# Reading a minibinder interface on a bacteriocin immunity protein

The surface in question belongs to a bacterial bacteriocin immunity protein. It comprises one face of the C-terminal helix, the proline-containing loop before it, and a patch near the N-terminus, with lysines along the edges.

Target sequence: MTVITKKDEKIAAAAAALGENFSPDEFVEKFKELHPKDWEKIERSFRKHERDTKPGKSHPMPEPSQYIKNALHVWAGKRK

Starting minibinder, 65 residues: SLSDEEVFELISNMMAGSPEDIVEYFRKNDLEKSLKQFEPPFQGSDEFRRYFEIFKRVLREKLAQ

Backbone model:
């Protein structure tokens, strides 16, 4: 089950709101503005991975901003 | 212990995509060049390094179909 419900729709909405020529960091800020509940779910998922991972070990969940950048890359790459 | 398909799903979800999204993405984007964009933070663990190798092998098999 994905952390972001209706992911492609929400990514597309944030990209549309920014128009052309935005940076990944600008995208993350717009996503947080438009979809604050999804942002909160991503942060909770990241904090859970942090809590469930023993000290000195790692987990595959990226930082929330990087997770959103990954979602942007996947969405943009599929549109080619 | 996770099966190969369970590992593929795990890593795909951490790249913010379903397994189908990830396969579709890599059909259109070069594997070696594109993986850097997803910069997963798990290089410090032997377990997740092994999982990433399983992910790449399963991905290549799916792309060859």
């Amino acid at each position: 089950m994905t952390v972001i419900t209706k992911k492609d729709e929400k990514i597309a909405a944030a990209a549309a709101a920014l128009g052309e020529n935005f940076s990944p960091d600008e995208f993350v800020e717009k996503f947080k503005e438009l979809h604050p509940k999804d942002w909160e779910k991503i942060e909770r998922s990241f904090r859970k991975h942090e809590r469930d991972t023993k000290p000195g070990k790692s987990h595959p969940m990226p930082e929330p901003s990087q997770y959103i950048k990954n979602a942007l890359h996947v969405w943009a790459g599929k549109r080619k | 212990s996770l099966s190969d398909e369970e590992v593929f799903e795990l890593i795909s979800n951490m790249m913010a995509g379903s397994p189908e999204d990830i396969v579709e993405y890599f059909r259109k984007n070069d594997l070696e060049k594109s993986l850097k964009q997803f910069e997963p933070p798990f290089q410090g663990s032997d377990e997740f390094r092994r999982y990433f190798e399983i992910f790449k092998r399963v991905l290549r098999e799916k792309l060859a179909q």

At the start, binder Ala16, Tyr25 and Phe38 lie against the target helix, Met14, Pro41 and Phe48 gather around target Pro60, and binder Asp21 pairs with target Lys7 and Lys78. Each trial mutates the best design so far, called the reference. All structures and binding changes here are computed, not measured.

## Trial 1: K28S/F48L

The K28S/F48L variant is predicted to bind far more weakly than the reference. Binder Lys28 normally hydrogen-bonds to the backbone of target Lys78, while binder Phe48 covers target Ser58, His59 and Pro60. Both replacements are smaller, but the variant cannot be placed reliably, so the cause is unresolved.

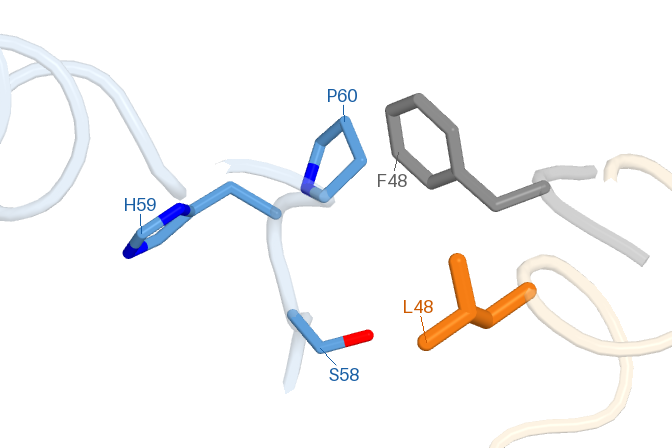
F48L beside target Ser58, His59 and Pro60, with the old side chain gray, the new one orange and target residues blue. Dashes in these pictures mark polar contacts in a single prediction; some don't hold up in repeat predictions, and the text doesn't count them.

## Trial 2: K28P/F38Y

With K28P/F38Y introduced, predicted affinity falls sharply, and no dependable complex emerges. Proline may distort binder helix 2, and the added hydroxyl may fit poorly where Phe38 meets target Asn70, His73 and Val74.

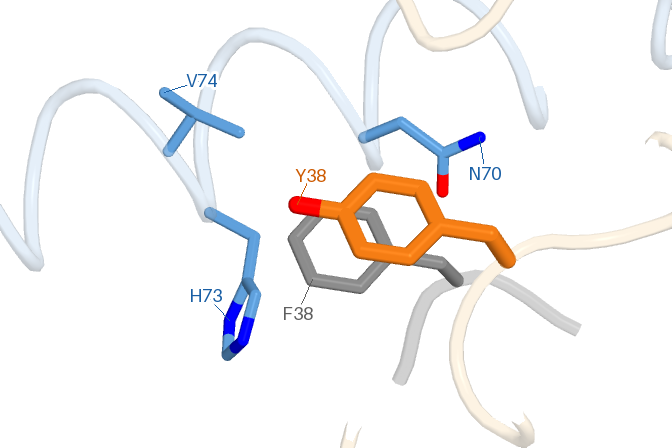
F38Y beside target Asn70, His73 and Val74.

## Trial 3: F42T/F48L

F42T/F48L leaves predicted binding about the same. Binder position 42 loses its faint contact with target Pro60, and Leu48 keeps only that proline as a partner. Neither ring seems essential here, which points toward K28S as the problem in trial 1.

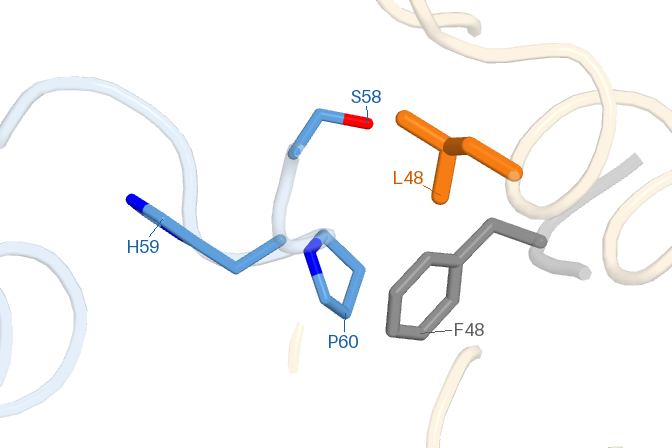
F48L beside target Ser58, His59 and Pro60.

## Trial 4: I22Q/P41S

If I22Q/P41S is tested, it is expected to come out behind the reference. Binder Pro41 rests on target Pro60 and Pro62, whereas serine only grazes Pro60, and binder Phe38 loses target His73 and Val74. Gln22 brushes Val74 as isoleucine does, though its polarity may unsettle the binder's core.

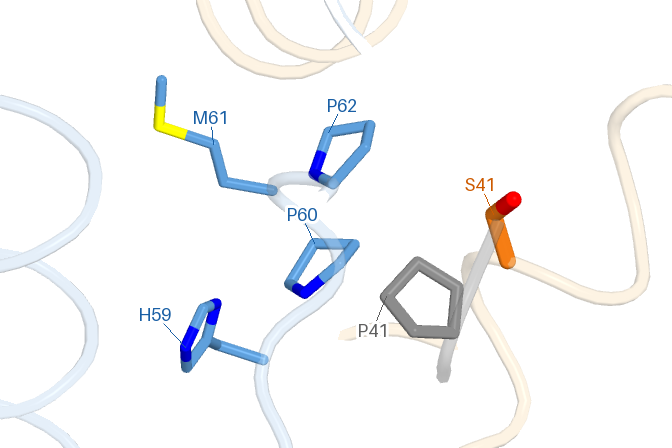
P41S beside target His59, Pro60, Met61 and Pro62.

## Trial 5: Y25V/F48D

In the modelled complex, Y25V/F48D is roughly affinity-neutral. Binder Val25 keeps target Val74 and Gly77 and trades His73 for Lys78, while Asp48 replaces ring packing with a hydrogen bond to target Ser58. Elsewhere, binder Pro41 gains target Gln66, and binder Asp21 loses both its salt bridge to target Lys7 and its unfavorable closeness to Asp8. Gains and losses plausibly cancel.

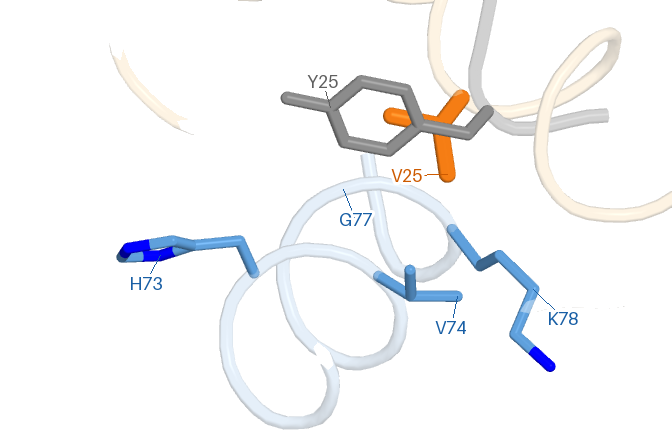
Y25V beside target His73, Val74, Gly77 and Lys78.

## Trial 6: G17Y/Q37T

The G17Y/Q37T variant is computed to bind much more weakly, with no reliable bound arrangement. Tyrosine may crowd the binder loop where Gly17 skims target Lys7. Threonine may be too short to reproduce the hydrogen bond from Gln37 to target His73.

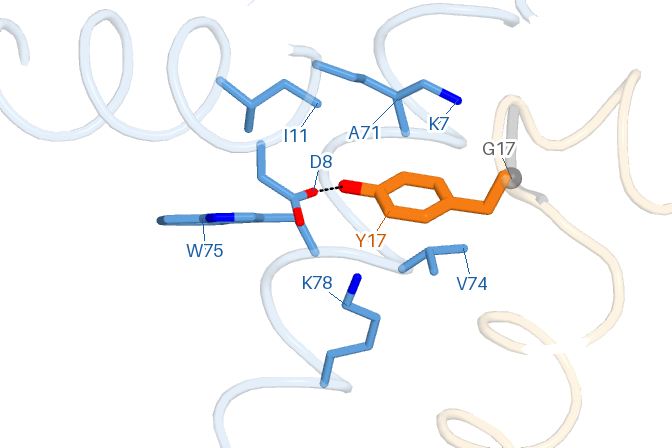
G17Y among target Lys7, Asp8, Ile11, Ala71, Val74, Trp75 and Lys78.

## Trial 7: F38W/P41Q

With F38W/P41Q introduced, predicted affinity rises, and this variant becomes the reference. In binder helix 3, Trp38 lies on target His73 and Val74, while Gln41 gives up proline's loop packing to hydrogen-bond with target Asn70, formerly a partner of Phe38. The broader ring and new polar contact may outweigh lost packing, including that of binder Gln37 on target His73 and Phe48 on target His59. Neither mutation can be credited alone.

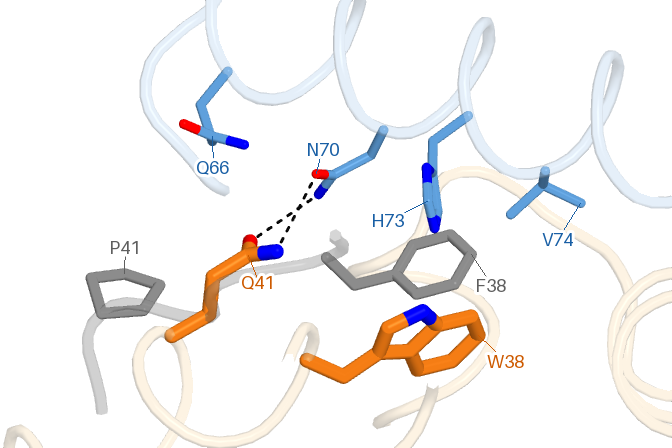
F38W/P41Q beside target Gln66, Asn70, His73 and Val74, with the old binder laid onto the new pose.

## Trial 8: N29L/Q41T

N29L/Q41T leaves a far weaker predicted binder whose placement is uncertain. Leucine cannot make the side-chain hydrogen bonds available to binder Asn29, which engages target Lys80 and the Gly77 backbone. Thr41 probably lacks glutamine's reach toward target Asn70.

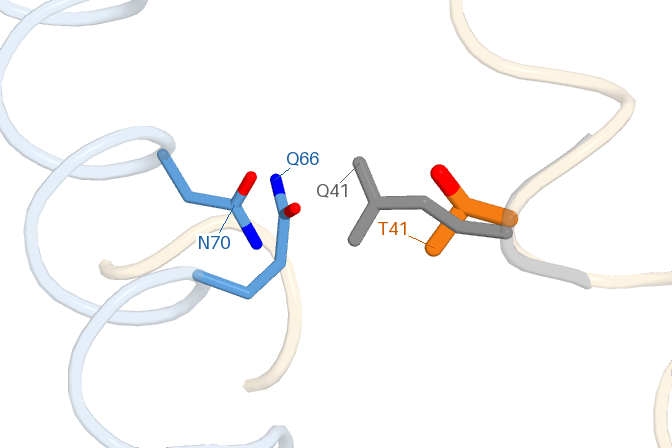
Q41T beside target Gln66 and Asn70, with the variant laid onto the earlier design's pose.

## Trial 9: I22M/K28N

I22M/K28N is expected to come out ahead, and both mutations join the reference. In binder helix 2, Met22 sits against target Val74 as isoleucine does. Asn28 keeps the hydrogen bond to the target Lys78 backbone without lysine's packing, and binder Ala16 loses its backbone bond to target Lys7. These contacts do not explain the gain.

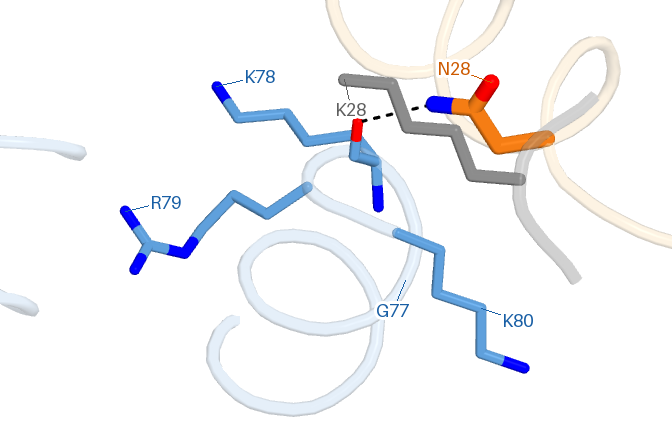
K28N beside target Gly77, Lys78, Arg79 and Lys80.

## Trial 10: N13I/G44Q

In the modelled complex, N13I/G44Q is strongly affinity-reducing. The backbone hydrogen bond from binder position 13 to target Tyr67 disappears, as does the light contact of position 44 with target Lys57 and Ser58. Glycine permits backbone angles that other residues resist, so replacing it may strain this binder loop.

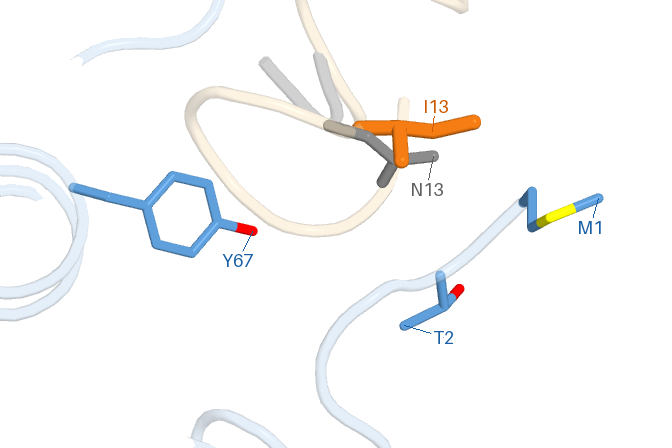
N13I beside target Met1, Thr2 and Tyr67.

## Trial 11: A16G/N28K

The A16G/N28K variant is predicted to bind more weakly than the reference. Binder Ala16 nestles against target Tyr67, Asn70 and Ala71, a patch glycine hardly reaches. Lys28 adds packing on target Lys78 and Lys80 and a bond to the latter's backbone, so the missing methyl group is the likelier cause.

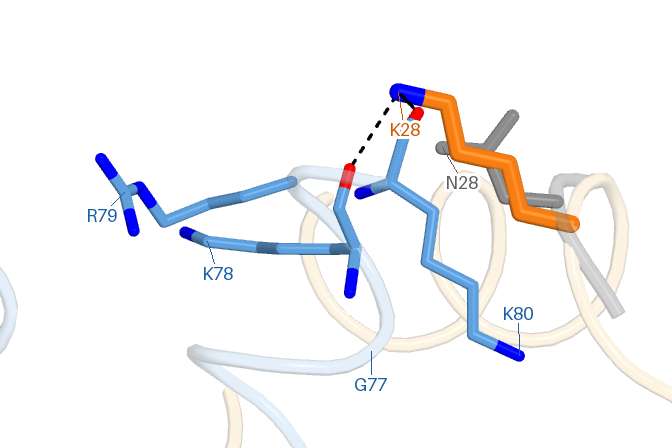
N28K beside target Gly77, Lys78, Arg79 and Lys80.

## Trial 12: N28R/Q41N

With N28R/Q41N introduced, computed affinity holds about steady, and the reference stays. Binder Arg28 makes the same contacts as lysine in trial 11. In the current reference, Gln41 bonds to the backbone of target Pro60, and the shorter asparagine loses that link. The two effects may offset each other.

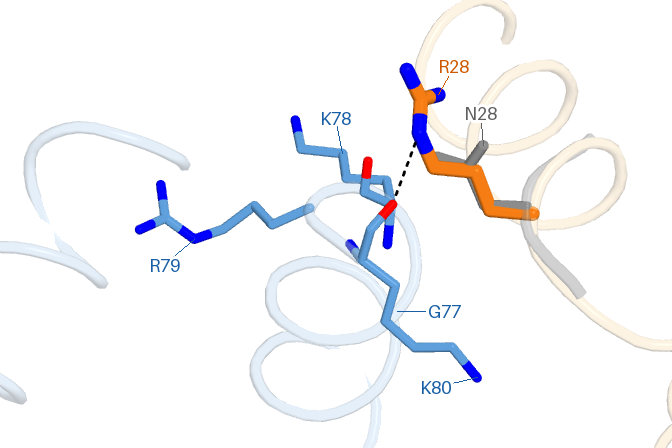
N28R beside target Gly77, Lys78, Arg79 and Lys80.

## Trial 13: E24P/F42L

E24P/F42L leaves a much weaker binder in the prediction. Binder position 24 only grazes target Lys78 either way, Leu42 loses target Pro60, and Ala16 regains its bond to target Lys7. Since an earlier reference tolerates losing Phe42, disruption of helix 2 by proline is a reasonable suspect.

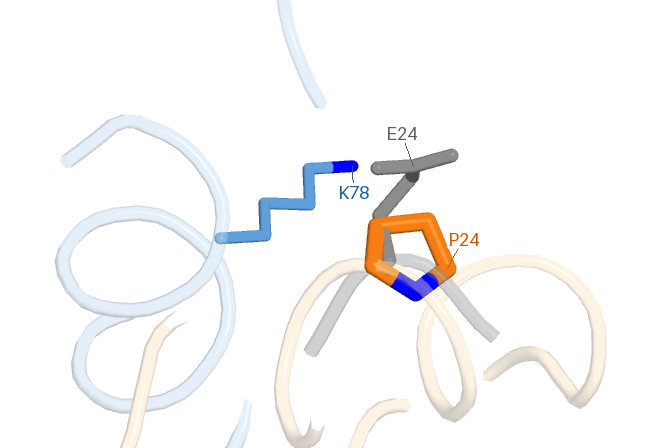
E24P beside target Lys78.

## Trial 14: Y25F/G44N

If Y25F/G44N is tested, it is expected to trail the reference. Without its hydroxyl, binder residue 25 loses a hydrogen bond to target His73 and contact with Lys78, though the ring stays on the helix. Binder Asn44 makes no lasting target contact and may again strain the loop.

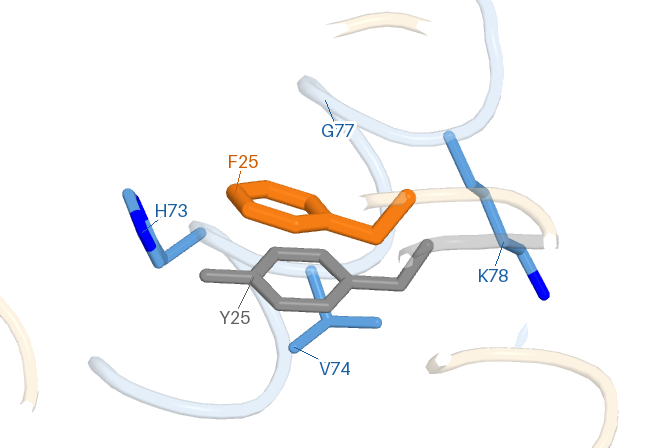
Y25F beside target His73, Val74, Gly77 and Lys78.

## Trial 15: D21Y/Y25D

D21Y/Y25D is modelled as strongly affinity-reducing and gives no trustworthy complex. It removes both the binder carboxylate between target Lys7 and Lys78 and the ring lying along the target helix. Charge and ring apparently cannot trade places.

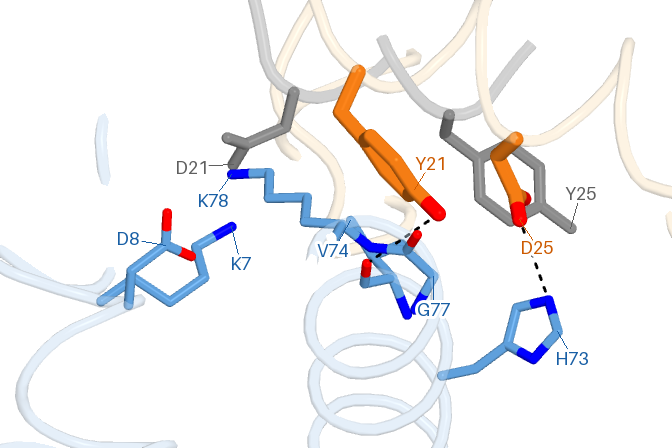
D21Y/Y25D beside target Lys7, Asp8, His73, Val74, Gly77 and Lys78.

## Trial 16: D21F/F42S

The D21F/F42S variant is predicted to bind far more weakly, and its position is unresolved. Serine removes the binder ring on target Pro60, and Phe21 cannot form salt bridges. Together with trial 15, this suggests that a bulky neutral ring suits the site between the target lysines poorly.

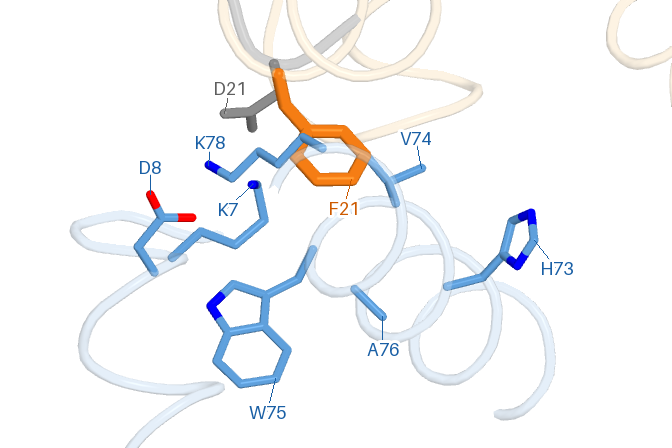
D21F near target Lys7, Asp8, Val74 and Lys78, with the variant laid onto the earlier design's pose.

## Trial 17: M22N/Q41V

With M22N/Q41V introduced, predicted affinity drops steeply, leaving no reliable geometry to inspect. Binder Asn22 would offer a polar amide to nonpolar target Val74. Val41 has no side-chain donor for the target Pro60 backbone, and its branching is unfavorable in helices.

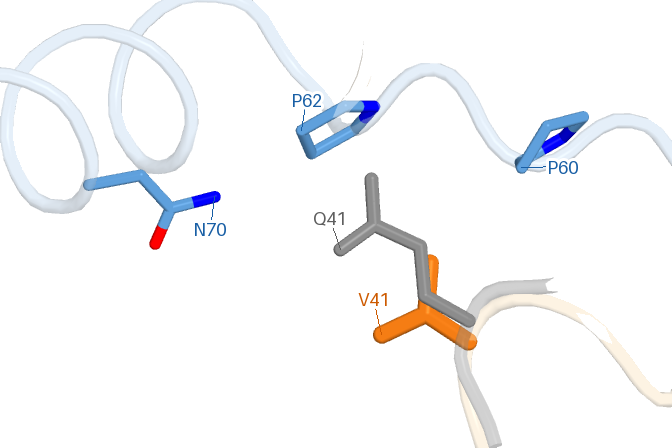
Q41V beside target Pro60, Pro62 and Asn70.

## Trial 18: N13S/Y25F

N13S/Y25F leaves an about equally good predicted binder, and the reference stays. The hydrogen bonds to target Tyr67 and His73 both vanish, so neither appears essential. By inference, replacing binder Gly44 becomes the likelier cause in trial 14, and perhaps in trial 10.

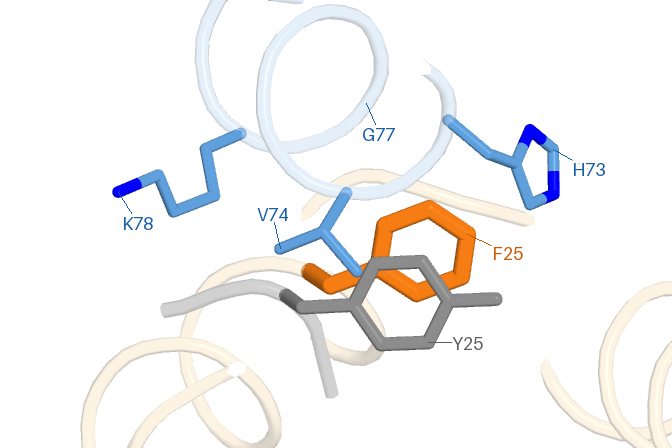
Y25F beside target His73, Val74, Gly77 and Lys78.

## Trial 19: A16Y/G44N

A16Y/G44N is expected to fall far behind the reference, with no well-defined binding mode. Tyrosine probably overfills the space binder Ala16 occupies against target Tyr67, Asn70 and Ala71, although losing Gly44 may contribute too.

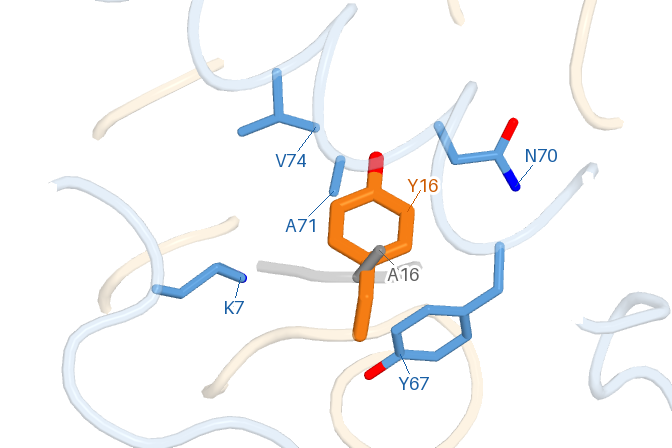
A16Y beside target Lys7, Tyr67, Asn70, Ala71 and Val74.

## The resulting design

The best design in the series is that of trial 9. It carries I22M/K28N/F38W/P41Q and ranks far above the start, with a confidently predicted interface.

Final sequence: SLSDEEVFELISNMMAGSPEDMVEYFRNNDLEKSLKQWEPQFQGSDEFRRYFEIFKRVLREKLAQ

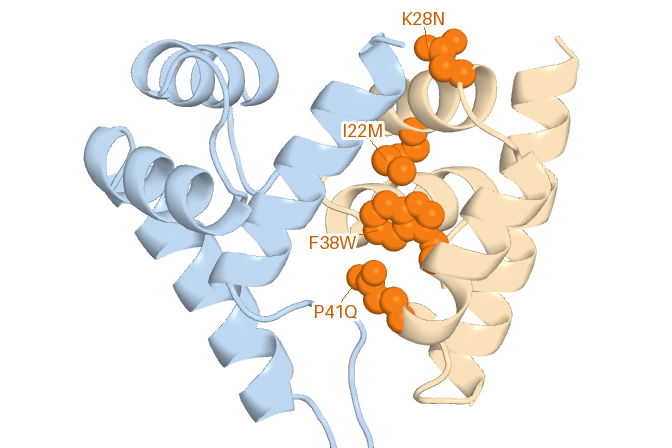
The final complex, with the target pale blue, the binder pale orange and side chains that differ from the start as orange spheres.

## What this target wants from a binder

Because the mutations come in pairs, preferences at single positions remain inferences. Along the target helix, the predictions favor nonpolar packing around Val74, supplied by binder Met22, Tyr25 and Trp38, with a small alanine at 16. Position 25 also accepts phenylalanine or valine in the pairings tried.

Around this patch, they favor polar binder residues: Asp21 between target Lys7 and Lys78, and Asn28 and Asn29 bonding to the backbone at the helix end, with arginine tolerated at 28. At target Pro60, binder Gln41 provides a long hydrogen-bond donor, while Met14, Phe42 and Phe48 add packing, although both rings are replaceable in the starting design.

The predictions disfavor variants with proline in binder helix 2, aromatic rings at 16, 17 or 21, polar residues at 22, serine, threonine or valine at 41, or a replacement for Gly44.